The target is a SnoaL-like domain-containing protein from Streptosporangiales.

Target sequence: MSDVLVALDRLRRAYNRHDLDALARCFGERGVVVAPDGVGEGGEEVASYYGTFFSAFPDTRVVIQSVVVSGDILVSEYTVTGTHKGPYLAPGGDVVEPTDRPIGFRVCSVSHVVNGLIASHRIFYDQLELVTQIRGYVCFDKPGDEGE

Starting minibinder sequence: MYKDLSKEEMIEIIKKLAKKYNINKMLVEVYIEFIESGIGVLENFEQMLLHAIMIKYGPGIYKIEDYFEELVE

This is the structural model for those sequences.
């Protein structure tokens, strides 16, 4: 079992248990998580990043769909599910109050693993897929557009 | 009921599901290796069951018990 696959398994299990300390320990000392909805460097900020999402979706779960490994790089495809039970900060800065609606969206992540710890975890997903499940619409108006 | 299965039974079900749903081979190998090693046995088995459910019914929150008999047919 390669170090990258072991690191993924630890991250997935920590996420699915909502164990913020274990999540932080999956990352190296200056390890980073980078996502459309936030970034974090180091254990405290990594825990904060995931904790914010768990507050919005306290039953969230990851289910891995596929993996590809090339050396110390791991690409993982997975589904994130949950129920919208807490405030969620949407793109553009709007807070979406809880709707009790279910979410399910597809995510692809690229992880670099060094000495069994995540050095970087870059998360890619379509924020429209997530936001439309809890809000039901998106807005393309630019700041400063005149009302009509 | 599915929670009482032996490791060997879990692995056989995973192999059947992988063939039935064309599940990524590397992922299948990873889960089987962890189960054989005794690491997160039930948790890794449940991941594969949920994966199969989600292939068939889409992303969502599922009780595995409601789908298990269908999955292993």
């Amino acid at each position: 079992m390669s170090d990258v696959l072991v690191a993924l398994d630890r991250l997935r299990r920590a996420y699915n248990r909502h164990d913020l300390d274990a999540l932080a320990r999956c990352f190296g000392e200056r390890g980073v998580v980078v996502a459309p909805d936030g970034v974090g460097e180091g254990g405290e900020e990594v825990a904060s990043y995931y904790g914010t999402f768990f507050s919005a979706f306290p039953d969230t779960r990851v289910v891995i769909q596929s993996v590809v490994v090339s050396g110390d790089i791991l690409v993982s495809e997975y589904t994130v599910t949950g129920t919208h039970k807490g405030p969620y900060l949407a793109p553009g800065g709007d807070v979406v109050e809880p709707t009790d609606r279910p979410i399910g969206f597809r995510v692809c992540s690229v992880s670099h693993v060094v000495n069994g710890l995540i050095a970087s975890h870059r998360i890619f997903y379509d924020q429209l897929e997530l936001v439309t499940q809890i809000r039901g619409y998106v807005c393309f108006d630019k700041p400063g557009d005149e009302g009509e | 009921m599915y929670k009482d299965l032996s490791k060997e039974e879990m692995i056989e079900i995973i192999k059947k599901l992988a063939k039935k749903y064309n599940i990524n081979k590397m992922l299948v190998e990873v889960y089987i290796e962890f189960i054989e090693s005794g690491i997160g046995v039930l948790e890794n088995f449940e991941q594969m069951l949920l994966h199969a459910i989600m292939i068939k019914y889409g992303p969502g929150i599922y009780k595995i018990e409601d789908y298990f008999e269908e999955l292993v047919e």

All structures and effects on binding described here are computed, not measured, and reflect how a structure prediction model judges the interface.

What does M54A, in the binder's third helix, do to the starting design? The candidate is predicted to bind worse. Met54 lies against the target's strand residues Val63 and Thr79, and with alanine there the model cannot place the binder reliably. A lone methyl group is probably too short to cover that surface, so the starting design remains the running best.

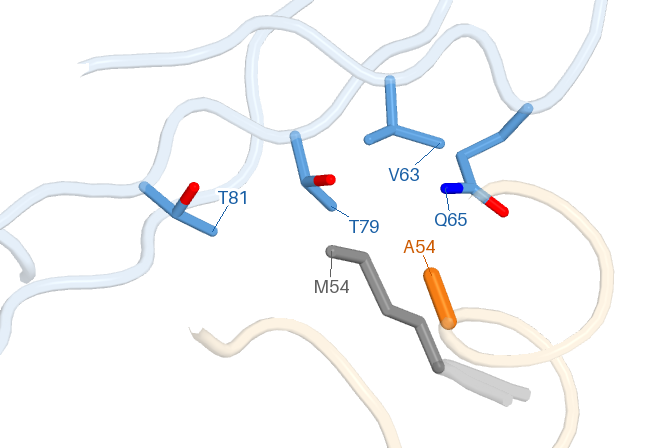
M54A near target Val63 and Thr79, with the old side chain in gray, the new one in orange and target residues in blue. The close-ups each come from a single predicted structure, whose polar contacts are dashed; the text goes by what most predictions agree on, which may be fewer bonds.

How does the binder fare with F34R in its second helix? Predicted affinity decreases. The Phe34 ring rests on target Met1 and Asp9, whereas the arginine version has no dependable binding position. Arginine could in principle pair with Asp9, but the result suggests that the ring's nonpolar surface is worth more here.

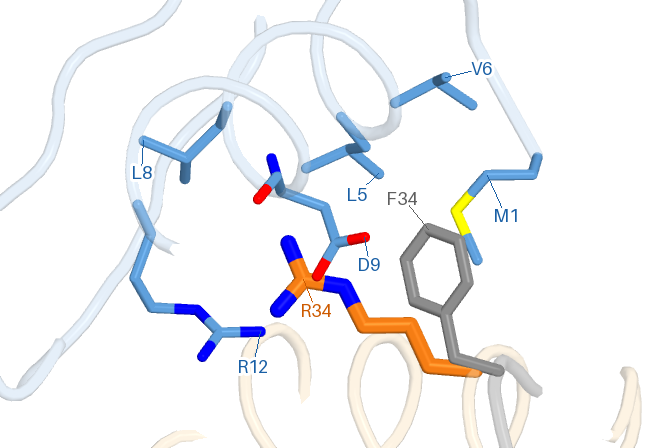
F34R, laid onto the earlier design's pose, near target Met1, Leu5, Val6 and Asp9.

What happens when L50K and H51W enter the third helix together? This candidate underperforms in silico. Originally, binder Leu50 touches target Arg61 and Val63, while binder His51 hydrogen-bonds to both the backbone and side chain of target Gln65. The new complex is uncertain. Lysine may be repelled by Arg61 and tryptophan may be too bulky, but their effects cannot be separated.

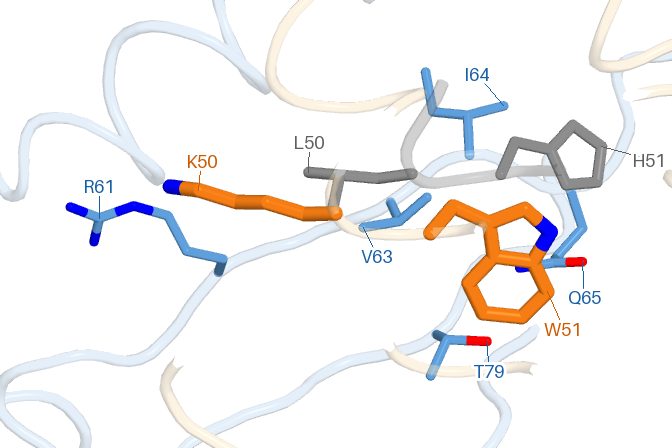
L50K and H51W beside target Arg61, Val63 and Gln65.

What comes of combining I39V, in a binder loop, with Q47N in the third helix? The candidate is a far better predicted binder and becomes the running best, carrying both changes forward. Binder residue 39 only grazes target Asp9 and Arg13 in either form. Binder Gln47 lies against target Arg12 and hydrogen-bonds to the backbone of Val62 and Ile64; the shorter Asn47 keeps the Ile64 bond and settles against Val63 and Ile64.

Elsewhere, binder Tyr31 gains a hydrogen bond to target Arg12, and binder Glu46 a salt bridge to target Arg61. The shorter amide plausibly lets the helix sit better against the strand, though neither change is tested alone.

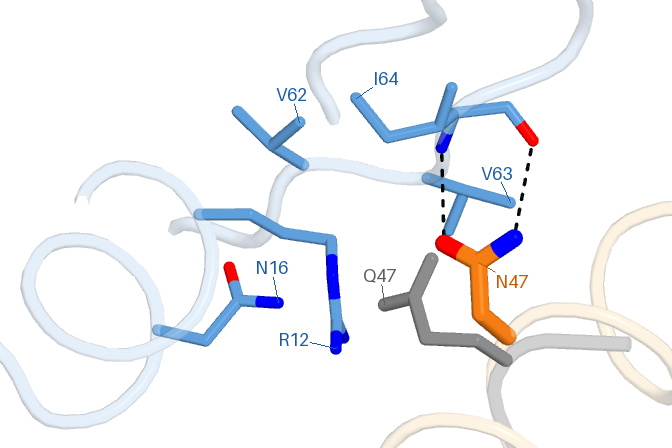
Q47N with target Arg12, Val62, Val63 and Ile64.

And if that same helix position takes N47L? Predicted affinity decreases sharply. Leucine is close to asparagine in size, but its side chain cannot hydrogen-bond to the backbone of target Ile64, and the model no longer finds a convincing complex. The polar amide seems essential to the fit, perhaps because covering a backbone group without giving it a partner is costly.

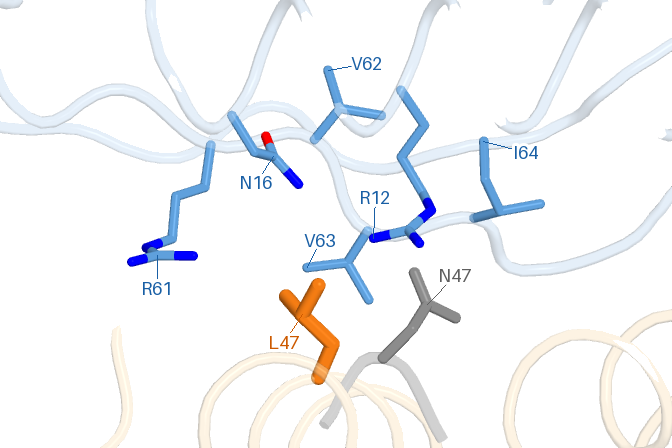
N47L with target Arg12, Val63 and Ile64.

How do E43Y in the third helix and I61N in a later loop affect the running best? The pair is far inferior by the score. Binder Glu43 makes a backbone hydrogen bond with target Arg12, touches Arg13 and forms a salt bridge with Arg17, while binder Ile61 covers target Gly82. After the changes, the binder's placement is unresolved. Losing a negative charge beside the arginines, losing a nonpolar loop contact, or both could be responsible.

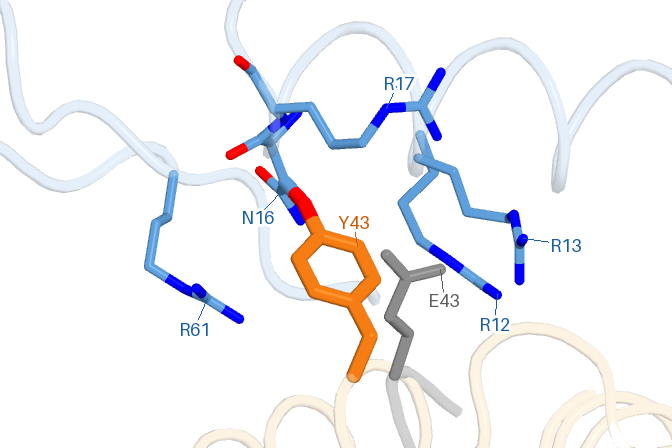
E43Y near target Arg12, Arg13 and Arg17.

What is the effect of F34N in the second helix? The candidate is predicted to bind much worse. In the running best, Phe34 spans target Met1, Val6 and Asp9; with asparagine, no trustworthy arrangement emerges. Since both a long charged residue and a small polar one do poorly, this site appears to need a broad hydrophobic side chain.

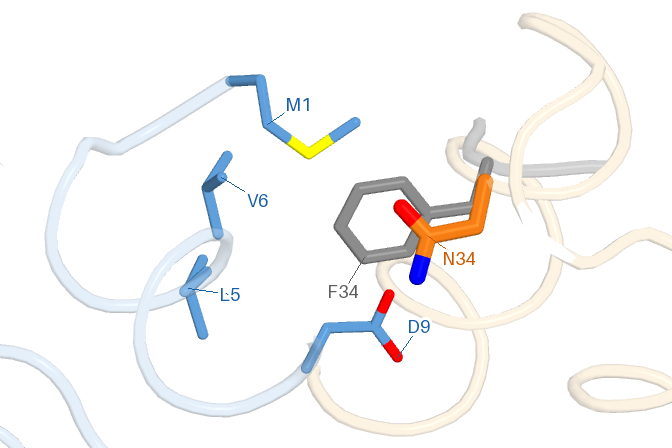
F34N, overlaid on the earlier design's pose, with target Met1, Leu5, Val6 and Asp9.

What about an asparagine in each of the second and third helices, L27N and E43N? This candidate underperforms badly in silico. Binder Leu27 normally nestles against target Ile64, Gln65 and Val67, and binder Glu43 faces the target's arginines. The model cannot say with confidence where the altered binder sits. A hydrophobic contact and a complementary charge are removed at once, so neither alone can be blamed.

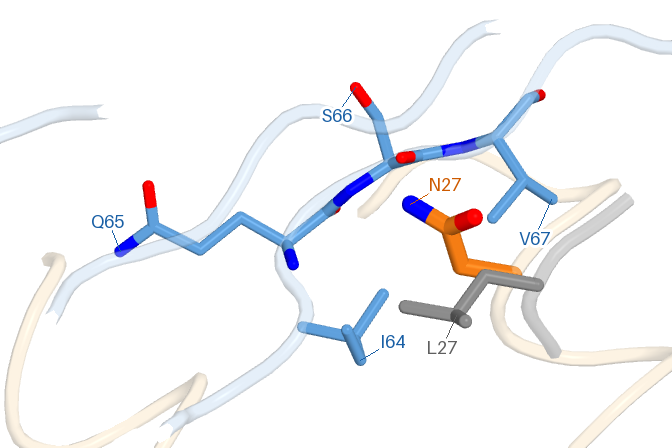
L27N, superimposed on the earlier design's pose, beside target Ile64, Gln65, Ser66 and Val67.

Where do M26K in the second helix, V39I in the loop and H51L in the third helix lead? Predicted affinity increases, and all three pass into the new running best. Binder Lys26 keeps methionine's contact with target Val67 but loses Val69. Binder Ile39, the starting residue restored, still only brushes target Asp9 and Arg13. Binder Leu51 stays against target Gln65 without histidine's hydrogen bond to its backbone. These contacts do not explain the gain, though they show that this bond is dispensable in the model.

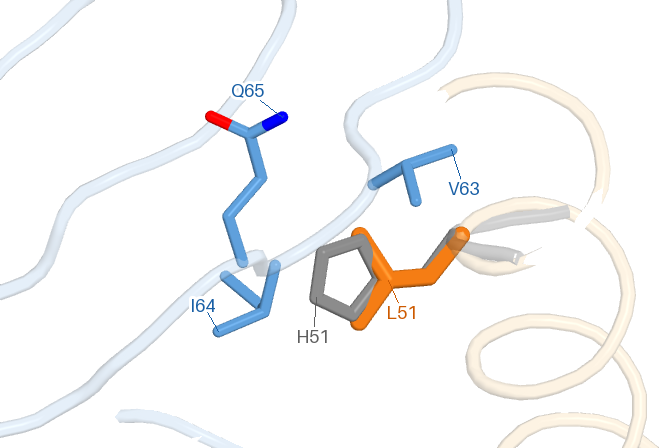
H51L alongside target Val63, Ile64 and Gln65.

What does N24D do in the loop before the second helix? The candidate is superior by the score and takes over as the running best. Binder Asn24 touches target Ser66 and hydrogen-bonds to the backbone of Val67; Asp24 keeps only the Ser66 contact. The interface offers no clear reason for the improvement. Aspartate often stabilizes the start of a helix, which is one possible explanation.

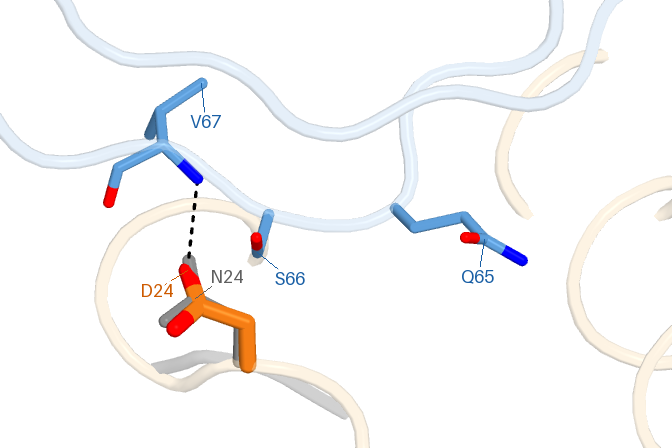
N24D next to target Gln65, Ser66 and Val67.

How does the binder respond to the loop change D24E with N47V and L51F in the third helix? It becomes a far poorer predicted binder. Its Asp24, Asn47 and Leu51 line the target strand from Val63 to Ser66, and replacing them leaves the docking in doubt. Valine cannot reproduce the amide's bond to target Ile64, which echoes N47L, but the larger residues at 24 and 51 may also contribute.

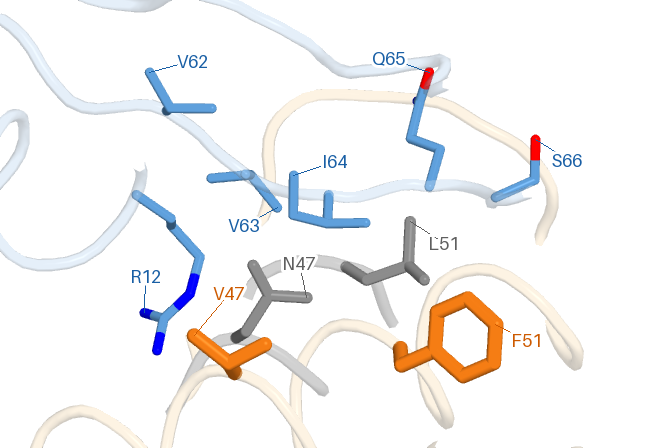
N47V and L51F along target Val63, Ile64, Gln65 and Ser66.

What follows from E33I in the second helix? The candidate is inferior by the score. Binder Glu33 touches target Met1 and hydrogen-bonds to its backbone, whereas isoleucine touches it without the bond. Binder Leu27 also loses contact with target Val67. The glutamate may help hold the helix in position in a way that a nonpolar contact does not.

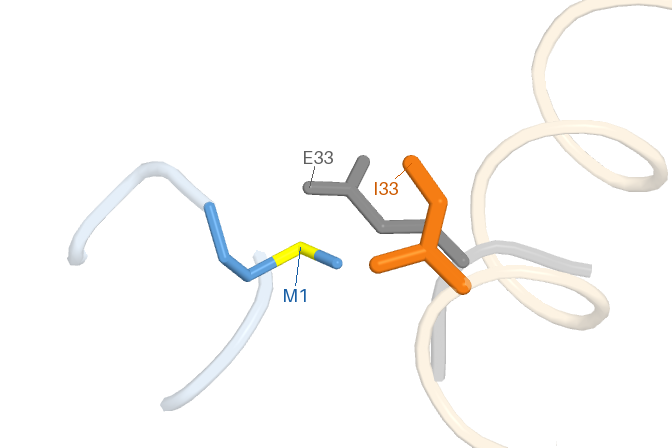
E33I beside target Met1.

How does L27W, also in the second helix, turn out? It is predicted to bind far worse. Trp27 retains leucine's contacts with target Ile64, Gln65 and Val67, adding Ser66 and a hydrogen bond to the Ile64 backbone. Binder Glu43 also gains a salt bridge to target Arg13. However, binder Lys26 loses target Val67, binder Tyr31 loses its bond to target Arg12, and binder Phe34 loses target Val6. The large ring seems to gain locally by unsettling the rest of its helix.

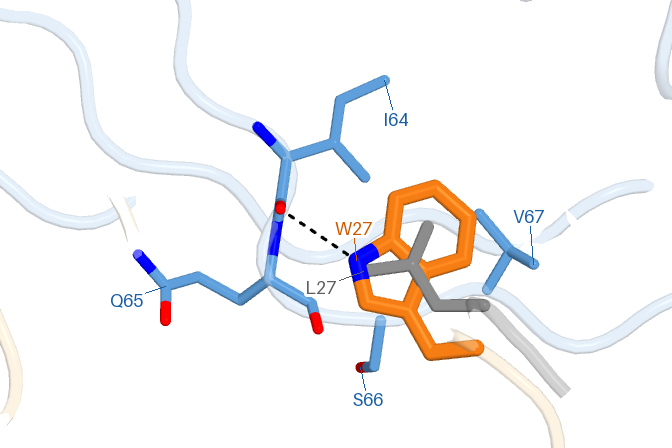
L27W with target Ile64, Gln65, Ser66 and Val67.

What results from V30W in the second helix, with L51W and M54H in the third? Predicted affinity decreases steeply. Binder Val30 touches only target Leu5, while Trp30 also reaches Leu8, Asp9, Ile64 and Val67. Binder Trp51 remains on target Gln65. Binder His54 keeps target Val63 and trades methionine's packing against Thr79 for a hydrogen bond.

Although binder Glu43 gains a salt bridge to target Arg13, binder Asp24 leaves target Ser66, and binder Lys26 and Leu27 both leave target Val67. Added bulk may lift that end of the second helix off the strand, but no single change is isolated.

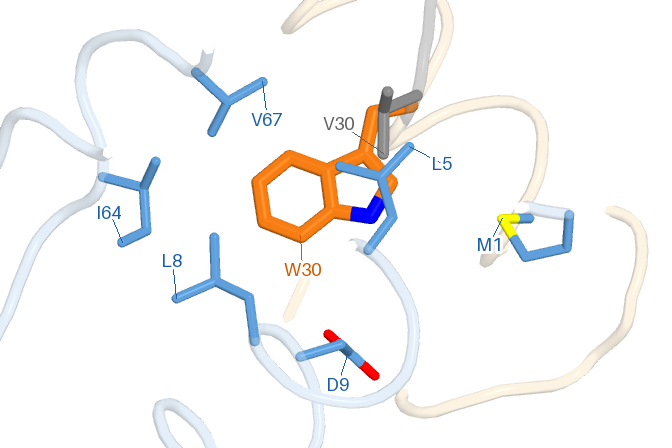
V30W among target Leu5, Leu8, Asp9, Ile64 and Val67.

What if L27F in the second helix accompanies N47V in the third? The candidate underperforms by a wide margin in silico. Binder Leu27 and Asn47 both meet target Ile64, the latter through a hydrogen bond, and without them the model settles on no reliable complex. Extra bulk at 27 and a missing amide at 47 each resemble an earlier unfavorable single change, so either may matter.

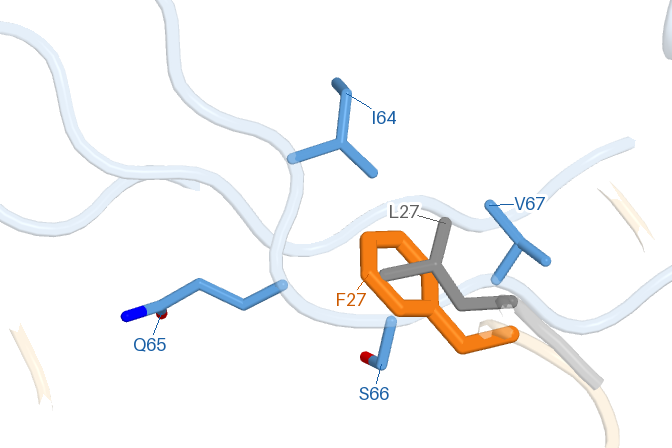
L27F, laid onto the earlier design's pose, near target Ile64, Gln65 and Val67.

How do the two loop changes D24V and I61Q play out? The result is a poorer predicted binder. Binder Val24 touches target Ser66 just as aspartate does. Binder Gln61 keeps isoleucine's contact with target Gly82, rests against Thr81, and hydrogen-bonds to Thr81 and to the side chain and backbone of Asp59. Binder Tyr31 also reaches target Ile64. The added contacts do not account for the decline; losing Asp24 may outweigh them, or exposed hydrogen bonds may offer little over bonds to water.

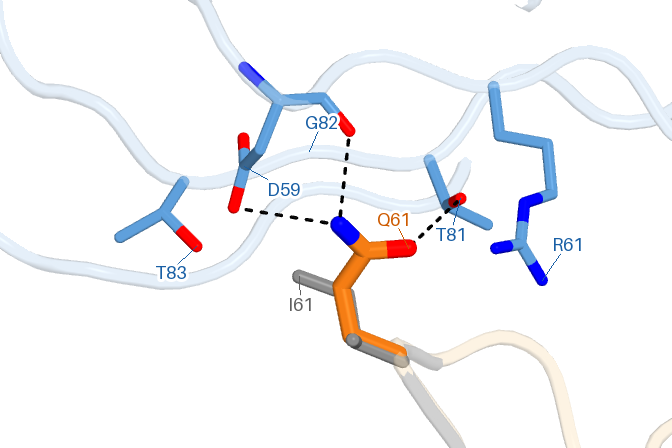
I61Q near target Asp59, Thr81 and Gly82.

The best design overall is the candidate that introduces N24D. It differs from the start by N24D, M26K, Q47N and H51L, has a confidently modelled interface, and is predicted to bind far better than the starting design.

Final sequence: MYKDLSKEEMIEIIKKLAKKYNIDKKLVEVYIEFIESGIGVLENFENMLLLAIMIKYGPGIYKIEDYFEELVE

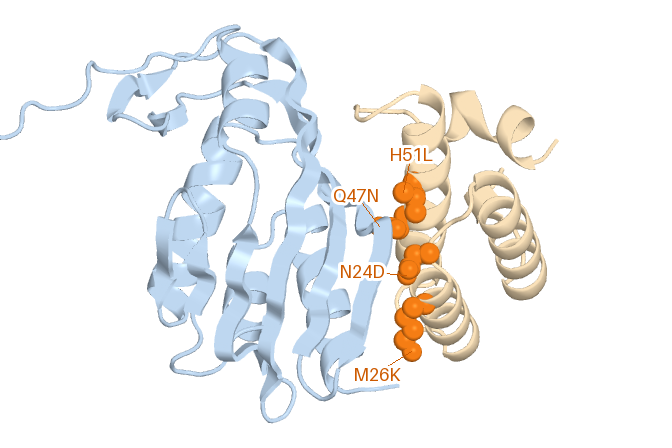
The whole final complex, with the target in pale blue, the binder in pale orange and side chains that differ from the start as orange spheres.

For this target, the predictions favor a binder that fits closely along the strand from Val63 to Val67 while also covering the helix that bears Leu5, Asp9 and Arg12. On the strand side, they favor a short amide at binder position 47, able to bond to the target's Ile64 backbone, a moderately sized hydrophobic residue such as leucine at 27, and a long nonpolar one such as methionine at 54. Aspartate is preferred to asparagine at binder position 24, while Lys26 and Leu51 have support only as part of a combined change.

On the helix side, the predictions favor a hydrophobic ring at binder position 34 and a glutamate at 33 that bonds to the backbone of target Met1. Binder Tyr31 and Asn44 supply hydrogen bonds to target Arg12, and an acidic residue at binder position 43 looks suited to the nearby arginines, although none of these three is tested alone. The changes to avoid are polar replacements for Phe34, nonpolar replacements for Asn47 or Glu33, trimming Met54 to alanine, and oversized rings at 27 and possibly 30, whose new contacts come with losses elsewhere along the interface.